# Swapping side chains on a minibinder for a MarR family regulator

The target is a MarR family winged helix-turn-helix transcriptional regulator from Bacillales.

Target sequence: MNRREELYSVMSDYVAKLVVGYAKMNELSSSQLYILKVLGTKGDKNCSELAKLLDVSLPAVTSLVNKLVKKGYVRRHTPENNRRVVMLQISQPGLEMLRQSDARFAEIMDEMLQDFPEEELDVLLGYYKRMNGNMKIKQMQD

Starting binder: SILEEAIDWVYNGDPTLEEIEREIRRLLAKAEEAKARGDGDGVEKAFEYLEAAFFLSNMYYSEKYR

Predicted complex (target, then binder):
Amino acid sequence: MNRREELYSVMSDYVAKLVVGYAKMNELSSSQLYILKVLGTKGDKNCSELAKLLDVSLPAVTSLVNKLVKKGYVRRHTPENNRRVVMLQISQPGLEMLRQSDARFAEIMDEMLQDFPEEELDVLLGYYKRMNGNMKIKQMQD
Amino acid sequence: SILEEAIDWVYNGDPTLEEIEREIRRLLAKAEEAKARGDGDGVEKAFEYLEAAFFLSNMYYSEKYR
Repeated sequence: MNRREELYSVMSDYVAKLVVGYAKMNELSSSQLYILKVLGTKGDKNCSELAKLLDVSLPAVTSLVNKLVKKGYVRRHTPENNRRVVMLQISQPGLEMLRQSDARFAEIMDEMLQDFPEEELDVLLGYYKRMNGNMKIKQMQD
Repeated sequence: SILEEAIDWVYNGDPTLEEIEREIRRLLAKAEEAKARGDGDGVEKAFEYLEAAFFLSNMYYSEKYR
């Protein structure tokens, strides 16, 4: 097996381990967490906008949103200037859930990077930046 | 959970590449079926199937190039 194929194997195993580590600590389903992240990072959305982002039907999004509202992570409101539109806003408990998710990610990253001296981290950073620059995948749109 | 069962199967069951590929196809088909239900429970189930399929896809390539 050549060096490139060895890297294919090791990098794939790394991604699989990230999936395992992250999944163990989330109280919400992946779809619920995704909706929460959208509202927390991209601002208030209506159900139609979320349906587009998730590529699912409007009734399915409404059902998912209802679950988040029942749990207290999302609230509905109507803007003063357009009371025909129901907007979805992340609540303070919803923001705390996002902070917990970010903290879990940081814990996984810290475990992965443990025992690297600063010099080795500098080299690793350079390699990751080069690999990112080599990837010709169009940047994801918000 | 579906993901936890897939993790256990790979690490304790030691499946072949062919078995992993077959399970990925099964999980993807189940994801489509769940999404077709048209409700939030179906979408949640679809994500569970897709998450497990994503894990197995990475384990497939991990083993293929080992």

All structures and binding effects here are computed predictions, with no experimental measurements behind them.

## 1. What does D39N+M59I+Y65Q do?

The binder's loop residue Asp39 grazes target Ala60. On the binder's third helix, Met59 rests against target Ala16, and Tyr65 against target Glu5, Tyr8 and Ser9.

Result: Computed binding drops sharply, and the starting binder remains the working design. No reliable complex emerges. Losing the broad tyrosine ring may matter, but the three swaps cannot be separated.

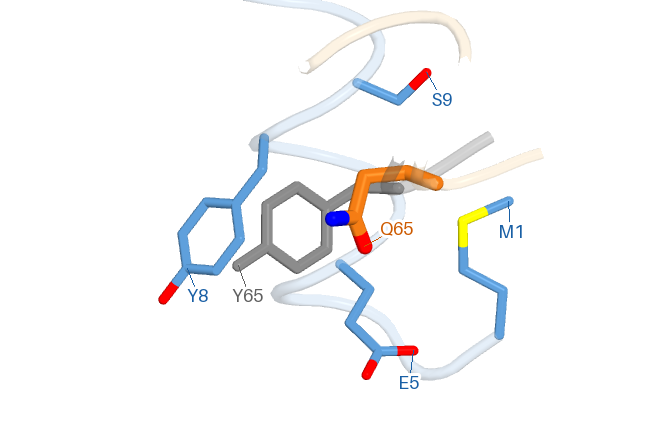
Y65Q near target Glu5, Tyr8 and Ser9, with the old side chain gray, the new one orange and target residues blue. Each close-up shows one of several predicted models, with close polar atoms joined by dashes; the text goes by what most predictions agree on, which may be fewer bonds.

## 2. How does S62A fare?

Ser62, on the binder's third helix, sits against target Ser12 and Asp13 and makes a backbone hydrogen bond to target Ser9.

Result: The swap is predicted to improve binding and enters the working design. Alanine keeps those contacts, so the hydroxyl appears dispensable. Elsewhere, binder Leu3 gains target Ala23 while binder Phe47 loses target Ser30. Alanine's strong preference for helices may explain the benefit.

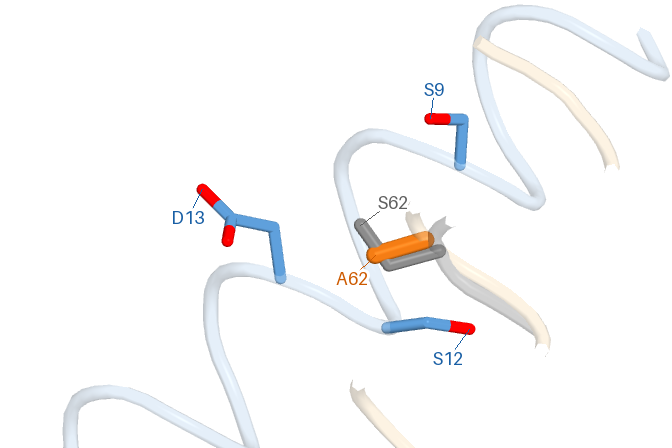
S62A beside target Ser9, Ser12 and Asp13.

## 3. What happens with L3V+D39E+Y65L?

Leu3, on the binder's first helix, meets target Val19 and Ala23. Binder Asp39 skims target Ala60, and binder Tyr65 covers target Glu5, Tyr8 and Ser9.

Result: This combination is predicted to impair binding severely and is dropped. The binder's placement becomes uncertain. Both designs replacing Tyr65 fare badly, hinting that its ring matters, though both also alter Asp39.

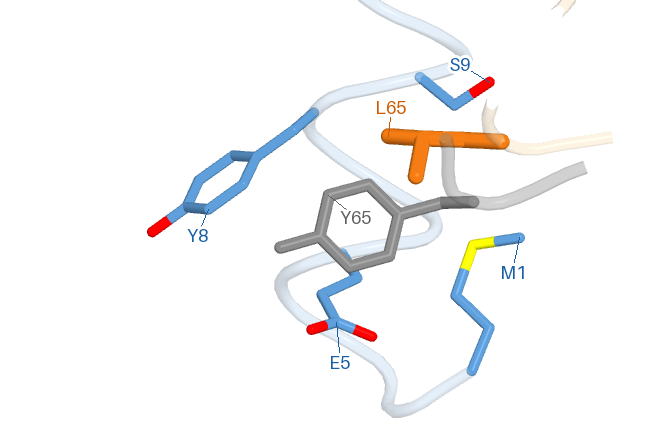
Y65L near target Glu5, Tyr8 and Ser9.

## 4. Does R66K change anything?

The binder's last residue, Arg66, only brushes target Met1 and Ser9.

Result: Computed binding holds about level, so arginine stays. Lysine keeps the positive charge and the same faint contacts, while binder Phe47 regains target Ser30. A conservative swap at the rim probably has little to disturb.

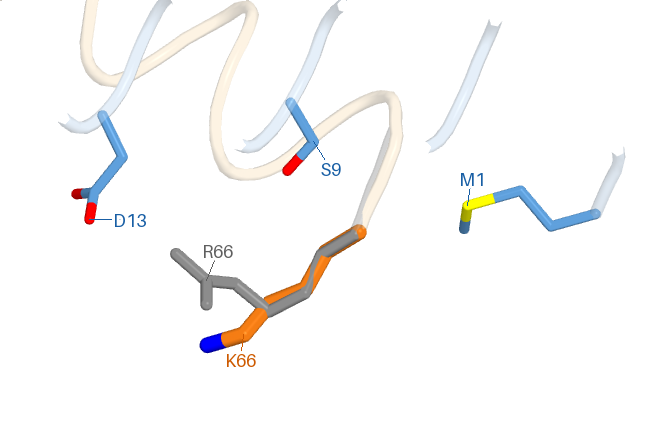
R66K near target Met1, Ser9 and Asp13.

## 5. What follows from G40F?

Gly40, early in the binder's third helix, lies in light contact with target Ala60, Ser63 and Leu64.

Result: Computed binding plunges, and the swap is discarded. No dependable pose is found. Glycine is already close to the target with only a hydrogen for a side chain, so a phenyl ring likely has no room.

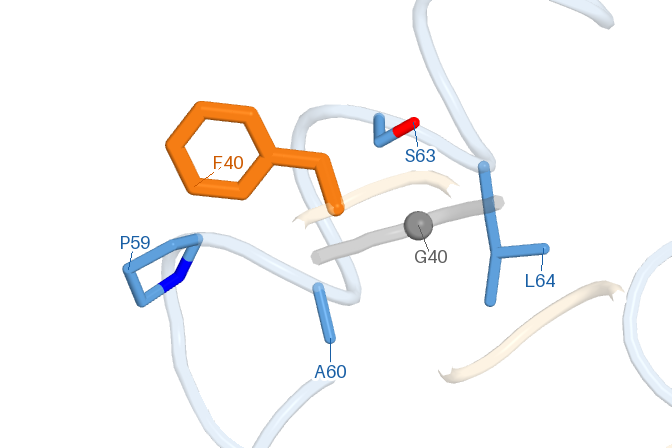
G40F beside target Pro59, Ala60, Ser63 and Leu64.

## 6. Where does D41E+F55A lead?

On the binder's third helix, Asp41 forms a salt bridge with target Lys67, and Phe55 leans on target Ala16 and Val20.

Result: The pair is predicted to impair binding and is not kept. Glu41 preserves the bridge, but Ala55 only grazes target Ala16 and Val19. Binder Leu3 also loses target Val19 and Ala23, and binder Met59 loses target Ala16. Removing the ring probably loosens this whole hydrophobic patch, though that swap is not tested alone.

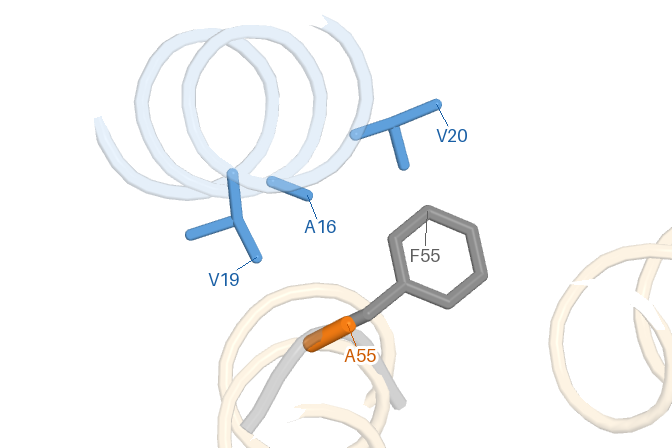
F55A facing target Ala16, Val19 and Val20.

## 7. What comes of K35V+M59T+R66Y?

Lys35, on the binder's second helix, lightly touches target Asp55 and Val56 in the working design. Binder Met59 contacts target Ala16, and binder Arg66 brushes target Met1 and Ser9.

Result: A large fall in computed binding leaves the working design as it is. There is no trustworthy complex to inspect. Valine and threonine branch near the backbone and may strain their helices, but the cause is unresolved.

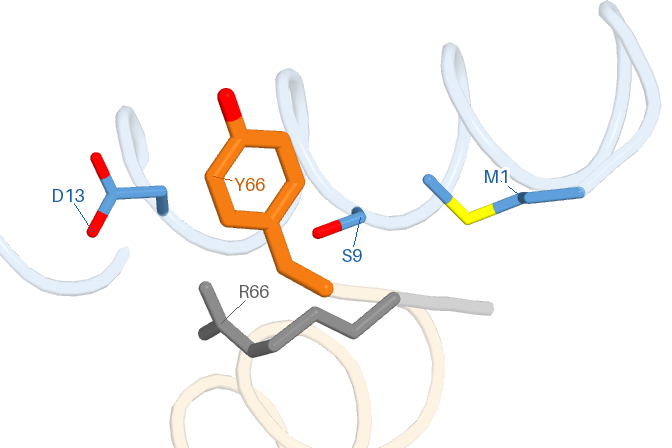
R66Y near target Met1, Ser9 and Asp13.

## 8. How does A62Q compare?

Binder Ala62 nestles against target Ser12 and Asp13, with a backbone hydrogen bond to target Ser9.

Result: Glutamine is predicted to impair binding greatly, so alanine stays. The binder has no convincing placement. Since serine and alanine both fit, the space is probably too tight for a long side chain.

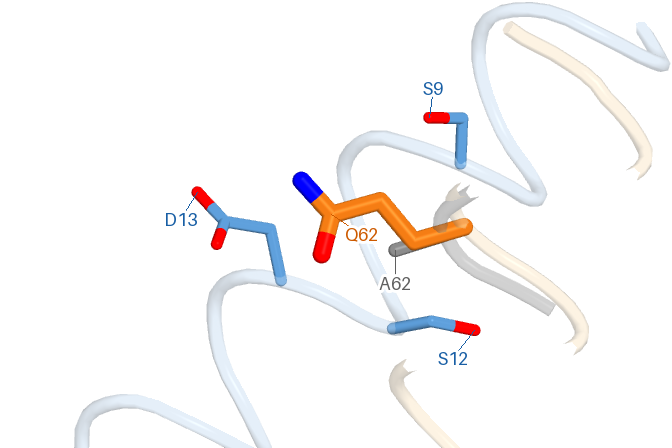
A62Q beside target Ser9, Ser12 and Asp13.

## 9. What is the effect of E44Y+R66D?

Glu44, on the binder's third helix, forms a hydrogen bond to target Gln32 and a salt bridge with target Lys67, and lies against target Ser29 and Leu64. Binder Arg66 skims target Met1 and Ser9.

Result: Computed binding goes down steeply, and neither swap survives. The pose is uncertain. Tyrosine cannot supply the negative charge that pairs with Lys67, a plausible cause, although the charge reversal at the binder's tail may contribute.

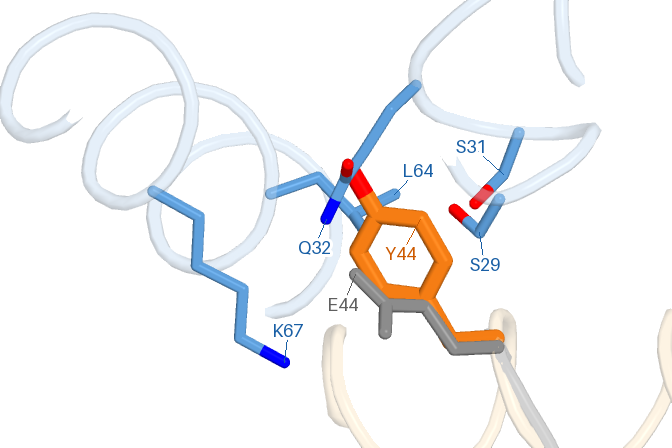
E44Y laid onto the earlier design's pose, near target Ser29, Gln32, Leu64 and Lys67.

## 10. How does L3I+E51M+R66T turn out?

Binder Leu3 contacts target Val19 and Ala23. Glu51, midway along the binder's third helix, hydrogen-bonds to target Ser30, while binder Arg66 grazes target Met1 and Ser9.

Result: Computed binding goes down, and the swaps are set aside. Ile3 keeps Ala23 but loses Val19. Met51 gives up the hydrogen bond for glancing contact with target Val19, Tyr22 and Ser30, and Thr66 stays peripheral. Either lost interaction could account for the decline.

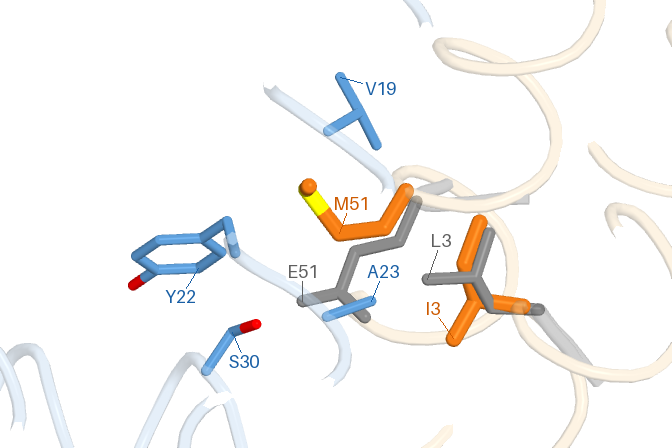
L3I+E51M near target Val19, Tyr22, Ala23 and Ser30.

## 11. What does G40W+F55W+N58L bring?

Along the binder's third helix, Gly40 sits near target Ala60, Ser63 and Leu64. Phe55 meets target Ala16 and Val20, and Asn58 meets target Val15 and Ala16.

Result: The trio is predicted to impair binding heavily and is dropped. No credible complex forms. Phenylalanine alone at position 40 has a similar effect, so the larger tryptophan may be enough to explain this, leaving the other swaps hard to judge.

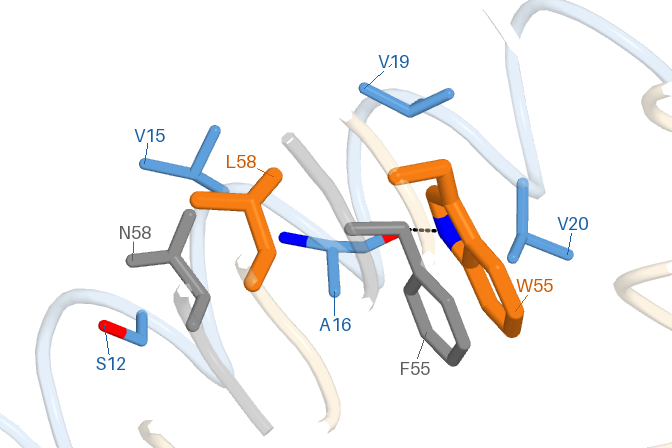
F55W+N58L opposite target Val15, Ala16, Val19 and Val20.

## 12. What about V43A+E44I+F55I?

Val43, on the binder's third helix, presses against target Val56 and Leu64. Binder Glu44 bonds with target Gln32 and Lys67, and binder Phe55 covers target Ala16 and Val20.

Result: Computed binding is far lower, so the working design stands. The pose is again unreliable. Two hydrophobic side chains shrink and the acid facing Lys67 disappears, any of which could be costly.

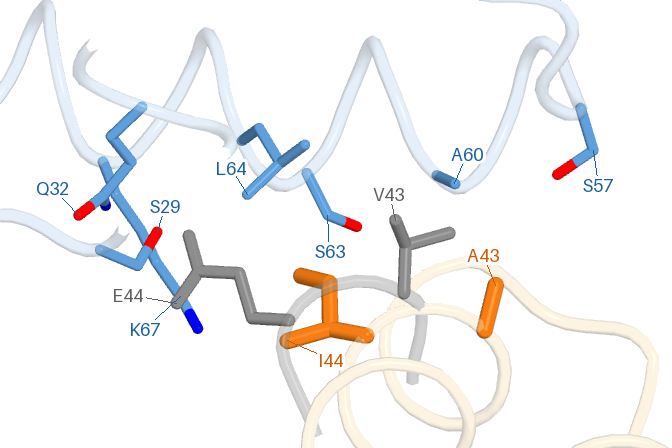
V43A+E44I near target Ser29, Gln32, Leu64 and Lys67.

## 13. What does F47W+L50N do?

On the binder's third helix, Phe47 rests on target Ser31, while Leu50 has no consistent contact with the target.

Result: The pair is predicted to improve binding, and both swaps join the working design. Trp47 spans target Ser30, Ser31 and Tyr34, whereas Asn50 makes no lasting contact. The wider indole ring is the likelier contributor, though an indirect effect of Asn50 remains possible.

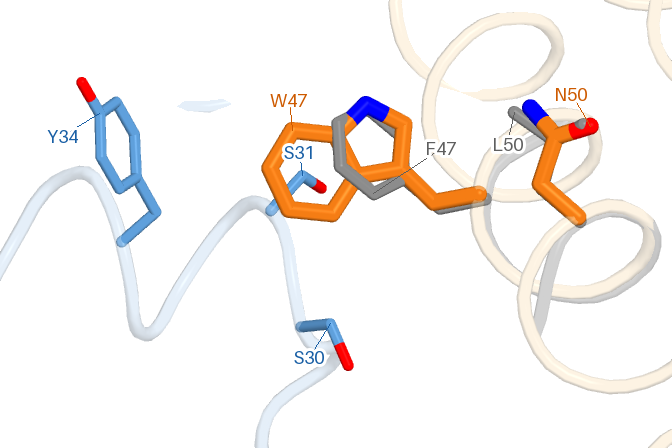
F47W+L50N with target Ser30, Ser31 and Tyr34.

## 14. How does E4L+E44D+E51D fare?

Glu4, on the binder's first helix, has no stable target contact. Binder Glu44 now hydrogen-bonds to target Ser29 and Gln32, touches target Leu64 and pairs with target Lys67. Binder Glu51 hydrogen-bonds to target Ser30.

Result: Computed binding goes up, and all three swaps are carried forward. Leu4 reaches target Ala23. Asp44 loses the Leu64 contact but adds a hydrogen bond to target Ser31, keeping its other polar links, and Asp51 still bonds to Ser30. The shorter acids may fit this serine-rich stretch more neatly while leucine extends the hydrophobic patch, but their shares are unknown.

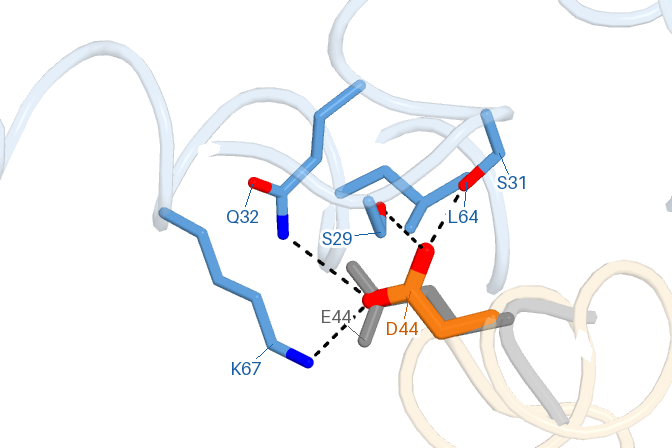
E44D among target Ser29, Ser31, Gln32 and Lys67.

## 15. What happens with R25E+D39T+M59I?

Arg25, on the binder's second helix, makes no regular contact with the target. Binder Asp39 grazes target Ala60, and binder Met59 lies against target Ala16.

Result: Predicted binding is essentially unchanged, and the swaps are not adopted. Each new residue mirrors its predecessor's contacts, or lack of them. Ile59 appears tolerated here, which suggests that the first design's drop came from its other swaps, although the background differs.

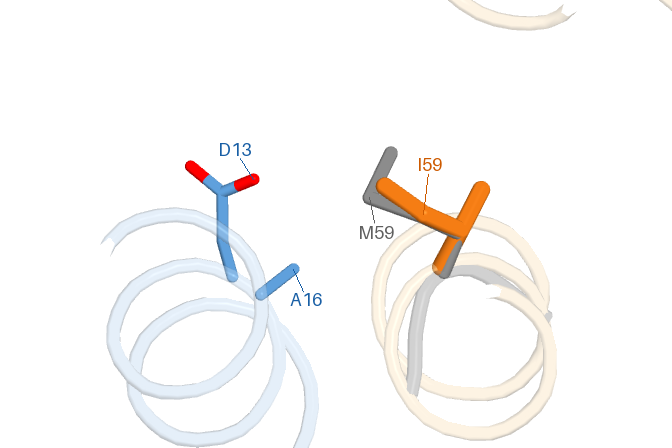
M59I beside target Asp13 and Ala16.

## 16. Does R22A make a difference?

Arg22, also on the binder's second helix, has no persistent target contact.

Result: Computed binding stays about the same, and arginine is retained. Alanine does not engage the target either, consistent with a position outside the interface.

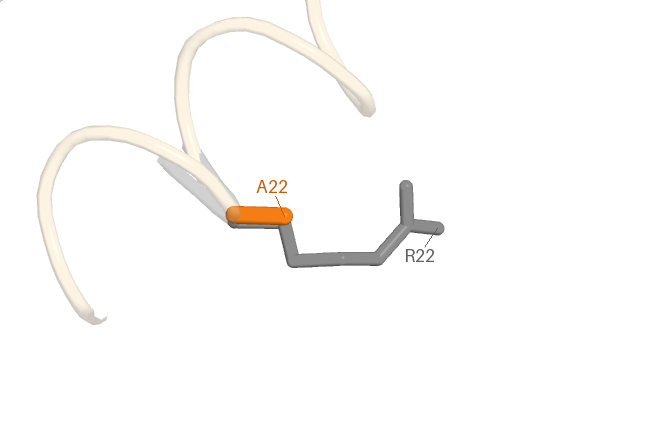
R22A, with no target residue close enough to be drawn.

## What this target wants from a binder

The best design overall is design 14, carrying E4L+E44D+F47W+L50N+E51D+S62A. It is predicted to bind far better than the start, with a confidently modelled interface.

Final binder: SILLEAIDWVYNGDPTLEEIEREIRRLLAKAEEAKARGDGDGVDKAWEYNDAAFFLSNMYYAEKYR

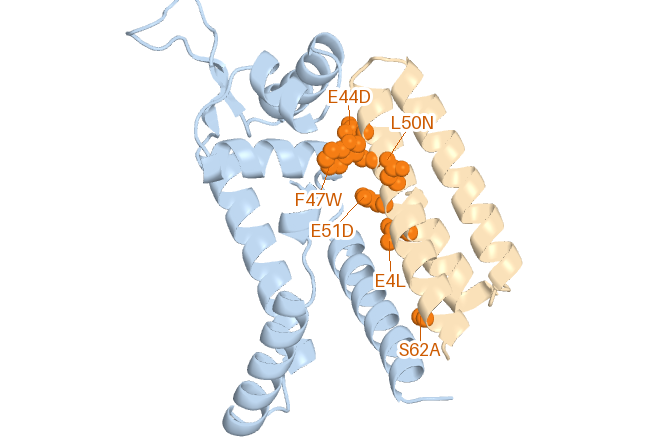
The final complex, with the target pale blue, the binder pale orange and side chains that differ from the start as orange spheres.

The predictions favor an interface carried mainly by the binder's third helix, with help from its first. Hydrophobic binder residues Leu3, Leu4, Ile7, Phe54, Phe55 and Met59 cover the target's Val15, Ala16, Val19, Val20 and Ala23, with binder Asn58 alongside. Binder Val43 meets target Val56 and Leu64. Broad aromatic rings appear to suit binder position 47, against target Ser30, Ser31 and Tyr34, and position 65, against target Glu5, Tyr8 and Ser9.

Acids are favored at binder positions 41, 44 and 51. Asp41 and Asp44 pair with target Lys67, while Asp44 and Asp51 hydrogen-bond to the target stretch from Ser29 to Gln32.

The clearest thing to avoid is bulk at binder positions 40 and 62, where glycine and alanine are favored and single enlargements sharply lower computed binding. Removing the acid at 44 or 51, or replacing Phe55 or Tyr65, also looks unfavorable, though that evidence comes only from combined swaps.